Designing an antibody Fv against Cas2

The target was the bacterial CRISPR-associated endoribonuclease Cas2: MYFVVSYDISDDKRRTKIHNTLKSYGQRVQYSVFECDLTDTQYAKLRGRLSKLIKPDTDSIRFYFLCACCRGKVERIGGELPRDNTIFFV

The starting Fv was: VH: QVQLVESGPALVKPTQTLTLTCSFSGFSFTNEFAIISWIRQPPGKALEWLALIWGSDIKSYSSSLKTRLTISKDTSKSQVVLTMTNMDPVDTATYYCAREDGRRYSIDDYLDLWGRGTLVTVSS VL: QPVLTQPPSASGTPGQRVTISCSGSSSIIGDNDISWYQQVPGTAPKLLIYGDDERPSGVPDRFSGSKSATSASLAISGLQSEDEADYYCAAVMLTIIEYWVFGGGTKLTVL

In silico complex, binder last:
């Protein structure tokens, strides 16, 4: 399954933990946006971990699942992200 | 009182299958985020993680031992079961079960509760 | 093949401050929480420090933790004879195959 995941996390420590979790499941395309291509089992593991971490009163995570026809229509304007060994926090 | 207690045979012969049971009381494994791990310690040696299971039934295994390990839970009996096939004398160790607290919104990962351990000796 | 490296032994006299190190790559230590476990010989491990530097209830404030990108430290101030034990650092790797990594342990002797 292919999806874009975007998160808005208020607590700095929780946001860093979610970021570090997502690094293993997908590719970061913006500071709080990842693109993932996972099996059902891998998605279940990711979903379980994120569900434990998120605080629903202050935080949100959105998953945008893309069918095969829509994957090729993803466009971007703007620069490249830093390499994995350089991380910018906002 | 919250407790974990390991049980199983004290002596196993080479090639036999070991079955260990972690019995817990004072908390429920119906919490989908709770995690039970199995860890072993050969005499005089370091701790070695073996496997874990979530209350949601997500499972993970040590990569070096995954072909020999099976972890399962029985929620009705408040038990987690580890099976390890083809036992060898090098598998002689104290086996522990340990818990990660399944509290929602917890950002810290740690083993807050350990069983007392059970020594398993593998010899002919 | 993540590894956490600890010195095999450490020592001090009562009242001293002792530091036990835990070294690893930034992908292990920098990216993950470090927890510390105390094991008195013949007993099960006991949680001592979690979240790099947090103490659970019942752990004296003379125990403290810290970390950098590639190293974690357990410090024991006001060393006491009951602190003689084995000490393990650990991290959970939050990869697709979730697993725990333990350090090799440090035997602390109180002289």
């Amino acid at each position: 399954m292919y999806f874009v995941v975007s998160y808005d996390i208020s607590d700095d420590k929780r946001r860093t933990k979610i970021h570090n979790t997502l690094k293993s499941y997908g590719q970061r395309v913006q500071y709080s946006v990842f693109e993932c291509d996972l099996t059902d089992t891998q998605y279940a593991k990711l979903r379980g971990r994120l569900s434990k971490l998120i605080k629903p009163d202050t935080d949100s995570i959105r998953f945008y699942f893309l069918c095969a026809c829509c994957r090729g229509k993803v466009e971007r304007i703007g620069g490249e992200l830093p390499r994995d060994n350089t991380i910018f926090f906002v | 009182q919250v407790q974990l207690v390991e049980s199983g045979p004290a002596l196993v012969k080479p090639t036999q299958t070991l079955t260990l049971t972690c019995s817990f009381s004072g908390f429920s494994f119906t919490n989908e985020f709770a995690i039970i791990s199995w860890i072993r310690q050969p005499p005089g040696k370091a701790l070695e993680w073996l496997a874990l299971i979530w209350g949601s039934d997500i499972k993970s295994y040590s990569s070096s031992l995954k072909t020999r390990l099976t972890i399962s839970k029985d929620t009705s009996k408040s038990q987690v079961v580890l099976t390890m096939t083809n036992m060898d004398p090098v598998d002689t160790a104290t086996y522990y079960c340990a818990r990660e607290d399944g509290r929602r919104y917890s950002i810290d990962d740690y083993l807050d509760l350990w069983g007392r351990g059970t020594l398993v000796t593998v010899s002919s | 093949q993540p590894v956490l490296t600890q010195p095999p032994s450490a020592s001090g006299t009562p009242g001293q401050r002792v530091t036990i190190s835990c070294s690893g790559s930034s992908s292990i230590i920098g990216d993950n929480d470090i927890s510390w476990y105390q094991q008195v010989p013949g007993t099960a491990p006991k949680l001592l420090i979690y979240g790099d530097d947090e103490r659970p209830s019942g752990v004296p404030d003379r125990f403290s933790g810290s970390k950098s990108a590639t190293s974690a430290s357990l410090a024991i101030s006001g060393l006491q004879s009951e602190d003689e034990a084995d000490y393990y650092c650990a991290a959970v790797m939050l990869t697709i195959i979730e697993y725990w990594v333990f350090g090799g342990g440090t035997k602390l002797t109180v002289l």

The site was largely helical and rich in basic residues, including target K13, K17, K45, R49 and K52, with an adjoining loop at I54 to P56. Numbering runs sequentially along each chain, without an antibody scheme. All structures, and all gains or losses of binding, were computed rather than measured. Each mutant was compared with the reference, the best design so far.

1. The mutation was heavy-chain W to F at position 54, where the tryptophan lay against target G48 and R49. The change decreased predicted affinity. F54 made no lasting contact, suggesting that the smaller ring could not reach the surface beside the target's glycine.

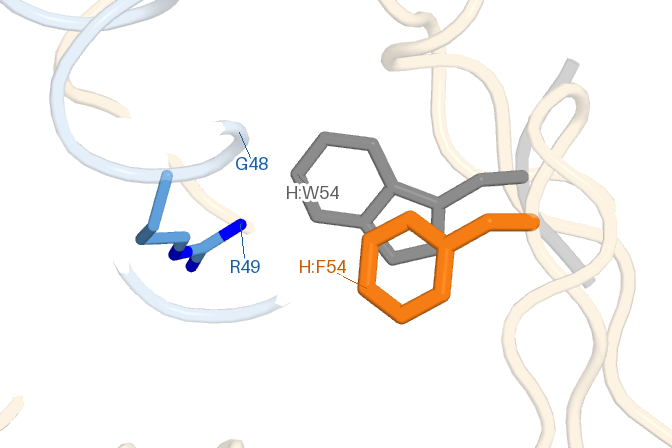
Heavy-chain W (gray) to F (orange) at position 54, with target G48 and R49 (blue). Here and below, any dashes link polar atoms that lie close in one sampled model; only those that persist from model to model count as bonds in the text.

2. This mutant combined heavy-chain Y to F at position 105 with light-chain V to R at 92, L to F at 94 and E to R at 98. Y105 had contacted target K52 and the loop; the others bordered target R49, E98 through a salt bridge. The predicted outcome was a large loss of affinity. No reliable binding arrangement emerged, though placing arginines near target R49 plausibly caused repulsion.

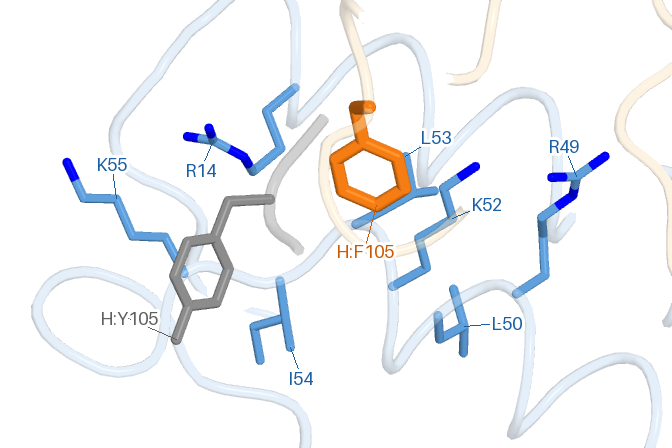
Heavy-chain Y to F at position 105, overlaid on the reference pose, with target K52, I54 and K55.

3. Heavy-chain Y to V at position 105 accompanied light-chain D to Y at 31 and I to T at 96. Y105 had covered the target loop, D31 paired with target K23, and I96 touched target Y25, Q42 and K45. The mutant's modelled affinity decreased. V105 lost target I54 and P56, Y31 replaced the salt bridge with a hydrogen bond, and T96 lost target K45. Any of these could have mattered.

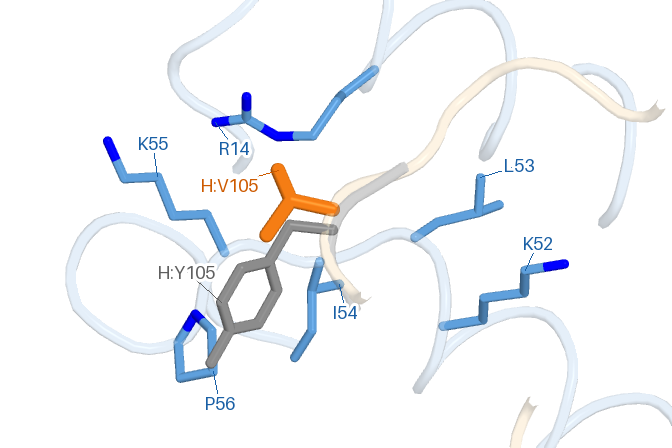
Heavy-chain Y to V at position 105, with target R14 and K52 to P56.

4. Heavy-chain S to D at position 60 altered a residue that only grazed target K45. The change increased predicted affinity, and this mutant became the reference. D60 formed a salt bridge with that lysine, the likely source of the gain.

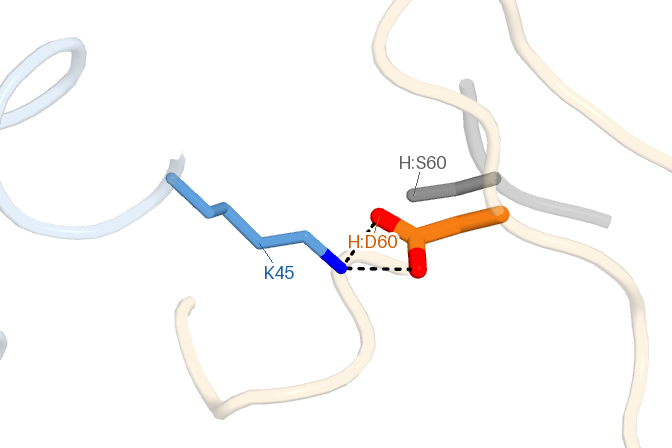
Heavy-chain S to D at position 60, with target K45.

5. Heavy-chain R to Q at position 104 replaced an arginine in marginal contact with target S51 and K52. The prediction was essentially no change in affinity, so the reference stayed. Q104 hydrogen-bonded to the S51 backbone and rested against K52, but heavy-chain D108 lost its salt bridge to target K13, perhaps cancelling the benefit.

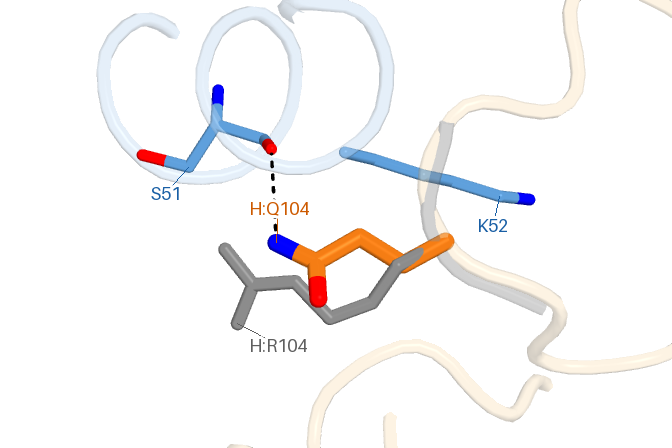
Heavy-chain R to Q at position 104, with target S51 and K52.

6. The heavy chain received R to Q at position 104, Y to G at 105 and I to T at 107. Y105 had lain along the target loop, and I107 against target K13, R14 and L53. Computed affinity increased, and all three were carried forward. Q104 bonded to target S51, G105 made backbone hydrogen bonds with target K52 and now I54, and T107 met target K13, R14 and K17. Glycine's flexibility may have helped the backbones pair, but its effect was not isolated.

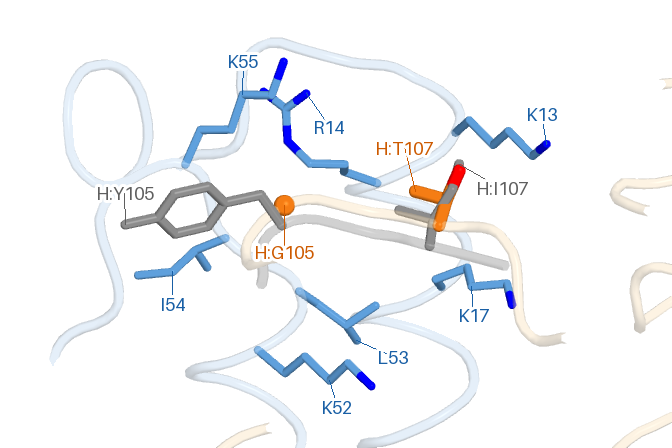
Heavy-chain Y to G at position 105 and I to T at 107, with target K13, R14, K17, K52 and I54.

7. The light chain received I to N at position 28, V to L at 92 and L to I at 94. Only L94 had reached the target, faintly, around K17 and T21. These changes left predicted affinity about level and were not kept. I94 settled against target T21, possibly offset by a lost backbone hydrogen bond between light-chain T95 and target R49.

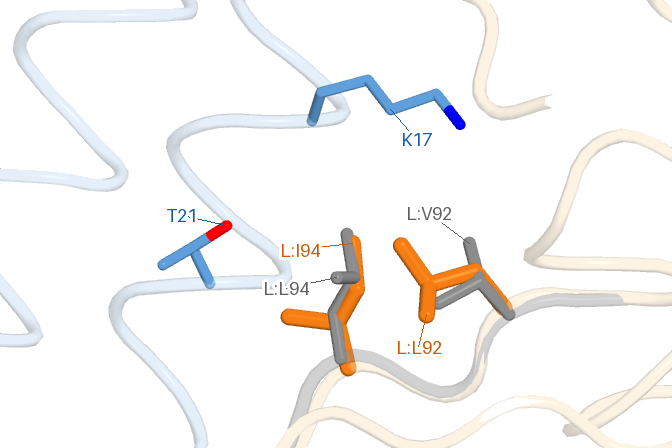
Light-chain L to I at position 94 and V to L at 92, with target K17 and T21.

8. Heavy-chain F to L at position 33 replaced a ring resting on target S51 and K52. The predicted outcome was a loss of affinity. L33 touched both but lacked the backbone hydrogen bond to K52, which also lost contact with heavy-chain W54 and Q104. The ring probably helped organize this cluster.

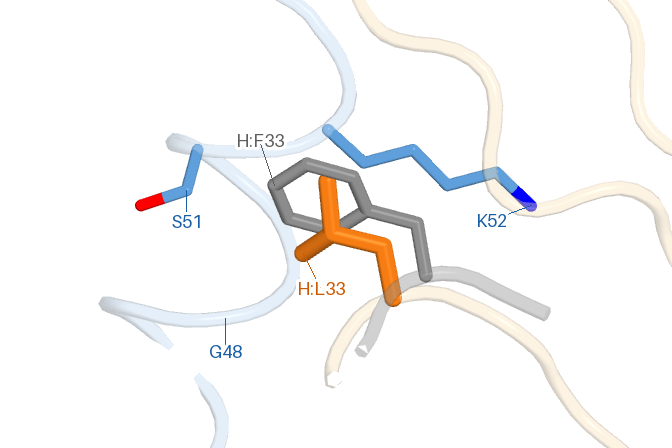
Heavy-chain F to L at position 33, with target G48, S51 and K52.

9. Heavy-chain F to H at position 33, beside target K52, joined light-chain T to E at 95 and Y to R at 99. T95 had a backbone hydrogen bond with target R49; Y99 had no persistent contact. Expected affinity decreased. H33 and E95 lost their predecessors' hydrogen bonds, R99 sat near target R49 and K52, and light-chain E98 lost its bridge to R49. Charge repulsion likely contributed.

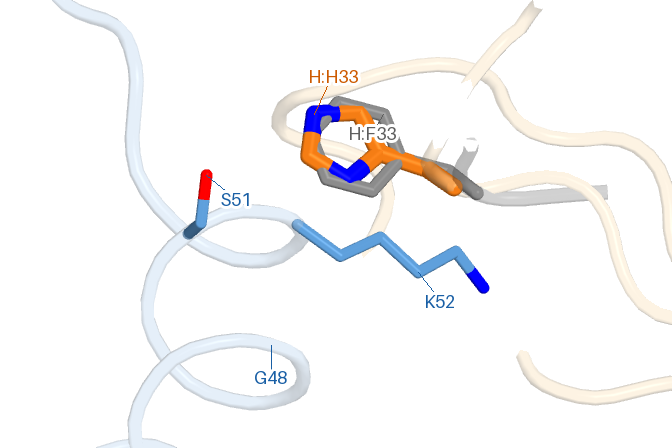
Heavy-chain F to H at position 33, with target G48, S51 and K52.

10. Heavy-chain E to D at position 100 shortened an acid with no stable target partner. The change did not appreciably alter predicted affinity, and the reference stood. Heavy-chain D100 and D109 gained salt bridges to target K52, while heavy-chain F33, D101 and Q104 gave up interactions with it, apparently an even trade.

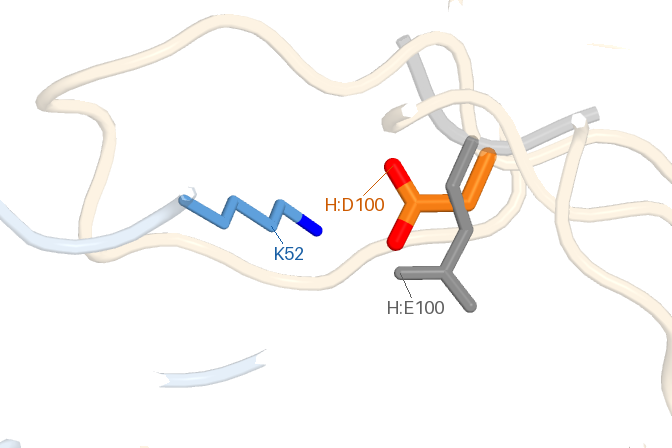
Heavy-chain E to D at position 100, with target K52.

11. Heavy-chain I to V at position 58, G to D at 105 and S to T at 106 came with light-chain I to L at 96. The heavy-chain residues had touched target K45 and K52 to I54; I96 had met target S24, Y25 and R49. The prediction was a loss of affinity. D105 lost the backbone bond to target I54, and L96 left target S24 and shifted its hydrogen bond from R49 to K45. Either might explain the decline.

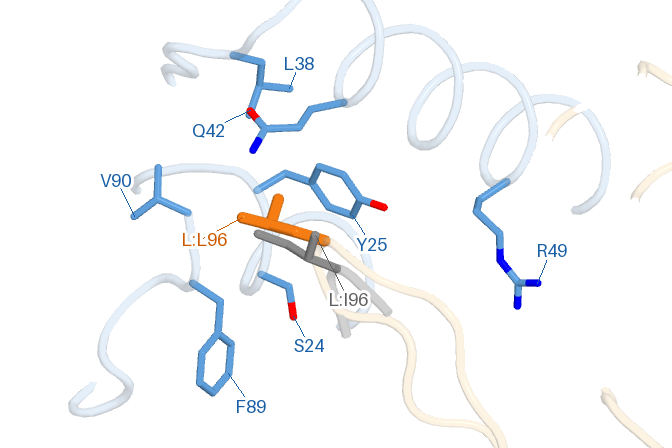
Light-chain I to L at position 96, with target S24, Y25, Q42 and R49.

12. Heavy-chain R to K at position 103, G to S at 105 and S to K at 106 accompanied light-chain Y to V at 99. Only G105 had engaged the target closely, at K52 and I54. Modelled affinity was maintained, and the reference was unchanged. S105 hydrogen-bonded to both backbones, which may explain why it was tolerated.

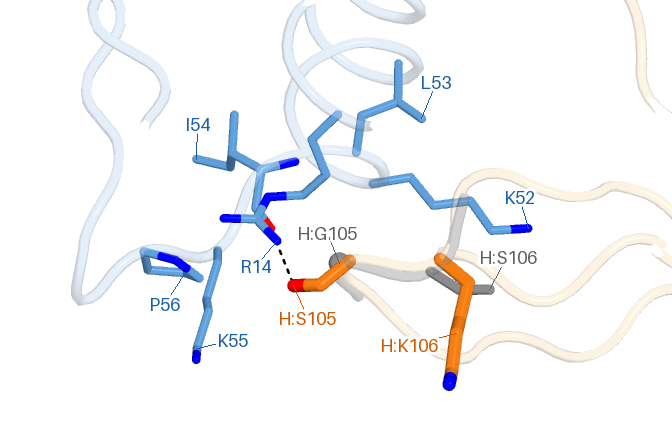
Heavy-chain G to S at position 105 and S to K at 106, with target R14 and K52 to P56.

13. Heavy-chain E to D at position 100 and R to V at 103 joined light-chain V to L at 92 and L to I at 94. The old residues had at most brushed the target. Together the changes increased predicted affinity, giving a new reference. D100 bridged to target K52, heavy-chain D109 bridged to target R49 and K52, and I94 nestled against target T21 and R49. Only V103 was new, and removing a positive charge near K52 may have helped, but so might combining mutations that had seemed neutral.

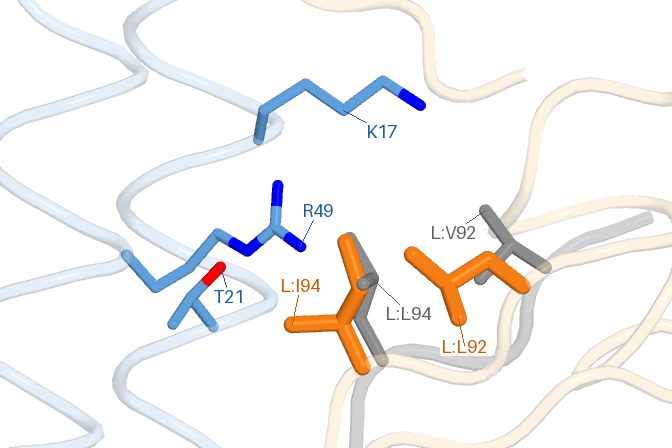
Light-chain L to I at position 94 and V to L at 92, with target K17, T21 and R49.

14. Heavy-chain D to H at position 60 and G to Y at 105 came with light-chain L to Y at 92 and T to V at 95. D60 had paired with target K45, G105 with K52 and I54, and T95 with Y25; L92 skimmed R49. The predicted outcome was a loss of affinity. H60 merely touched target K45, the backbone bonds to target I54 and Y25 disappeared, and heavy-chain D100 lost its salt bridge. New packing by Y105 and V95 apparently could not compensate.

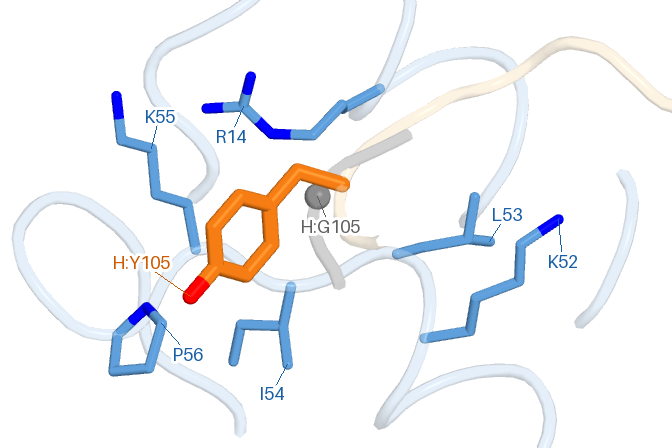
Heavy-chain G to Y at position 105, with target R14 and K52 to P56.

15. Heavy-chain I to L at position 58 and S to R at 106 accompanied light-chain N to S at 32. I58 had leaned on target K45; the others were peripheral. Computed affinity was maintained, and the reference stayed. L58 kept target K45 and added A44, so the interface was probably little disturbed.

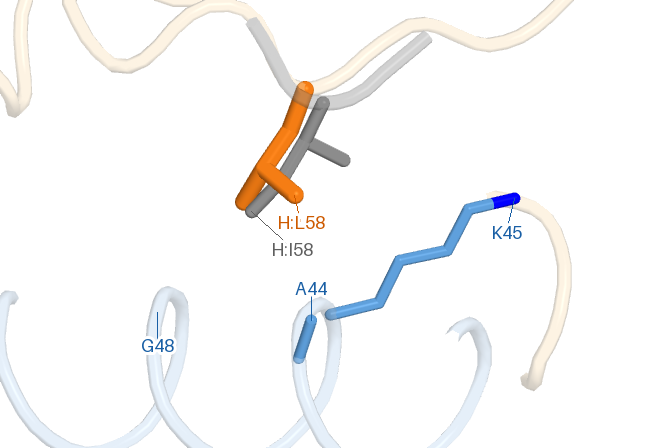
Heavy-chain I to L at position 58, with target A44, K45 and G48.

16. Light-chain T to S at position 95 altered a residue with a backbone hydrogen bond to target Y25. The change left predicted affinity about the same and was not kept. S95 preserved the bond, suggesting that threonine's methyl group mattered little.

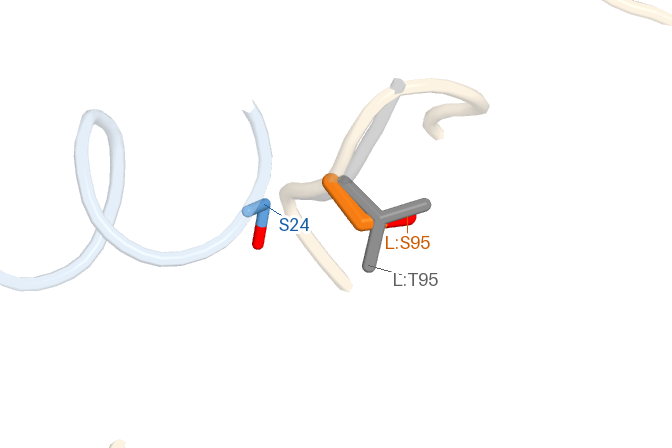
Light-chain T to S at position 95, with target S24.

The best design was mutant 13, predicted to bind far better than the start. It carried heavy-chain D60, D100, V103, Q104, G105 and T107, and light-chain L92 and I94: VH: QVQLVESGPALVKPTQTLTLTCSFSGFSFTNEFAIISWIRQPPGKALEWLALIWGSDIKDYSSSLKTRLTISKDTSKSQVVLTMTNMDPVDTATYYCARDDGVQGSTDDYLDLWGRGTLVTVSS VL: QPVLTQPPSASGTPGQRVTISCSGSSSIIGDNDISWYQQVPGTAPKLLIYGDDERPSGVPDRFSGSKSATSASLAISGLQSEDEADYYCAALMITIIEYWVFGGGTKLTVL

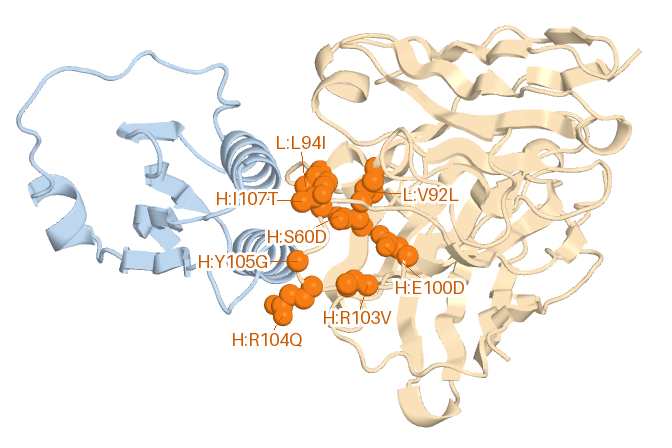
The final complex, with the target pale blue, the binder pale orange and the mutated side chains as orange spheres.

Overall, the predictions favored acids facing this basic surface: heavy-chain D60 at target K45, heavy-chain D100 and D109 at target K52, and light-chain E98 at target R49. Only D60 showed a benefit on its own. Heavy-chain D108 and light-chain D33 paired with target K13 and K17 but were never varied.

They also favored the aromatic heavy-chain F33 and W54 against target G48 to K52 and, on evidence from combined mutations, a small residue at heavy-chain 105 that bonded to the backbones of target K52 and I54. Aliphatic side chains suited heavy-chain 58 and light-chain 94 and 96. The changes to avoid were shrinking those aromatics, giving up backbone bonds to the target loop, and placing arginine in the light chain near target R49.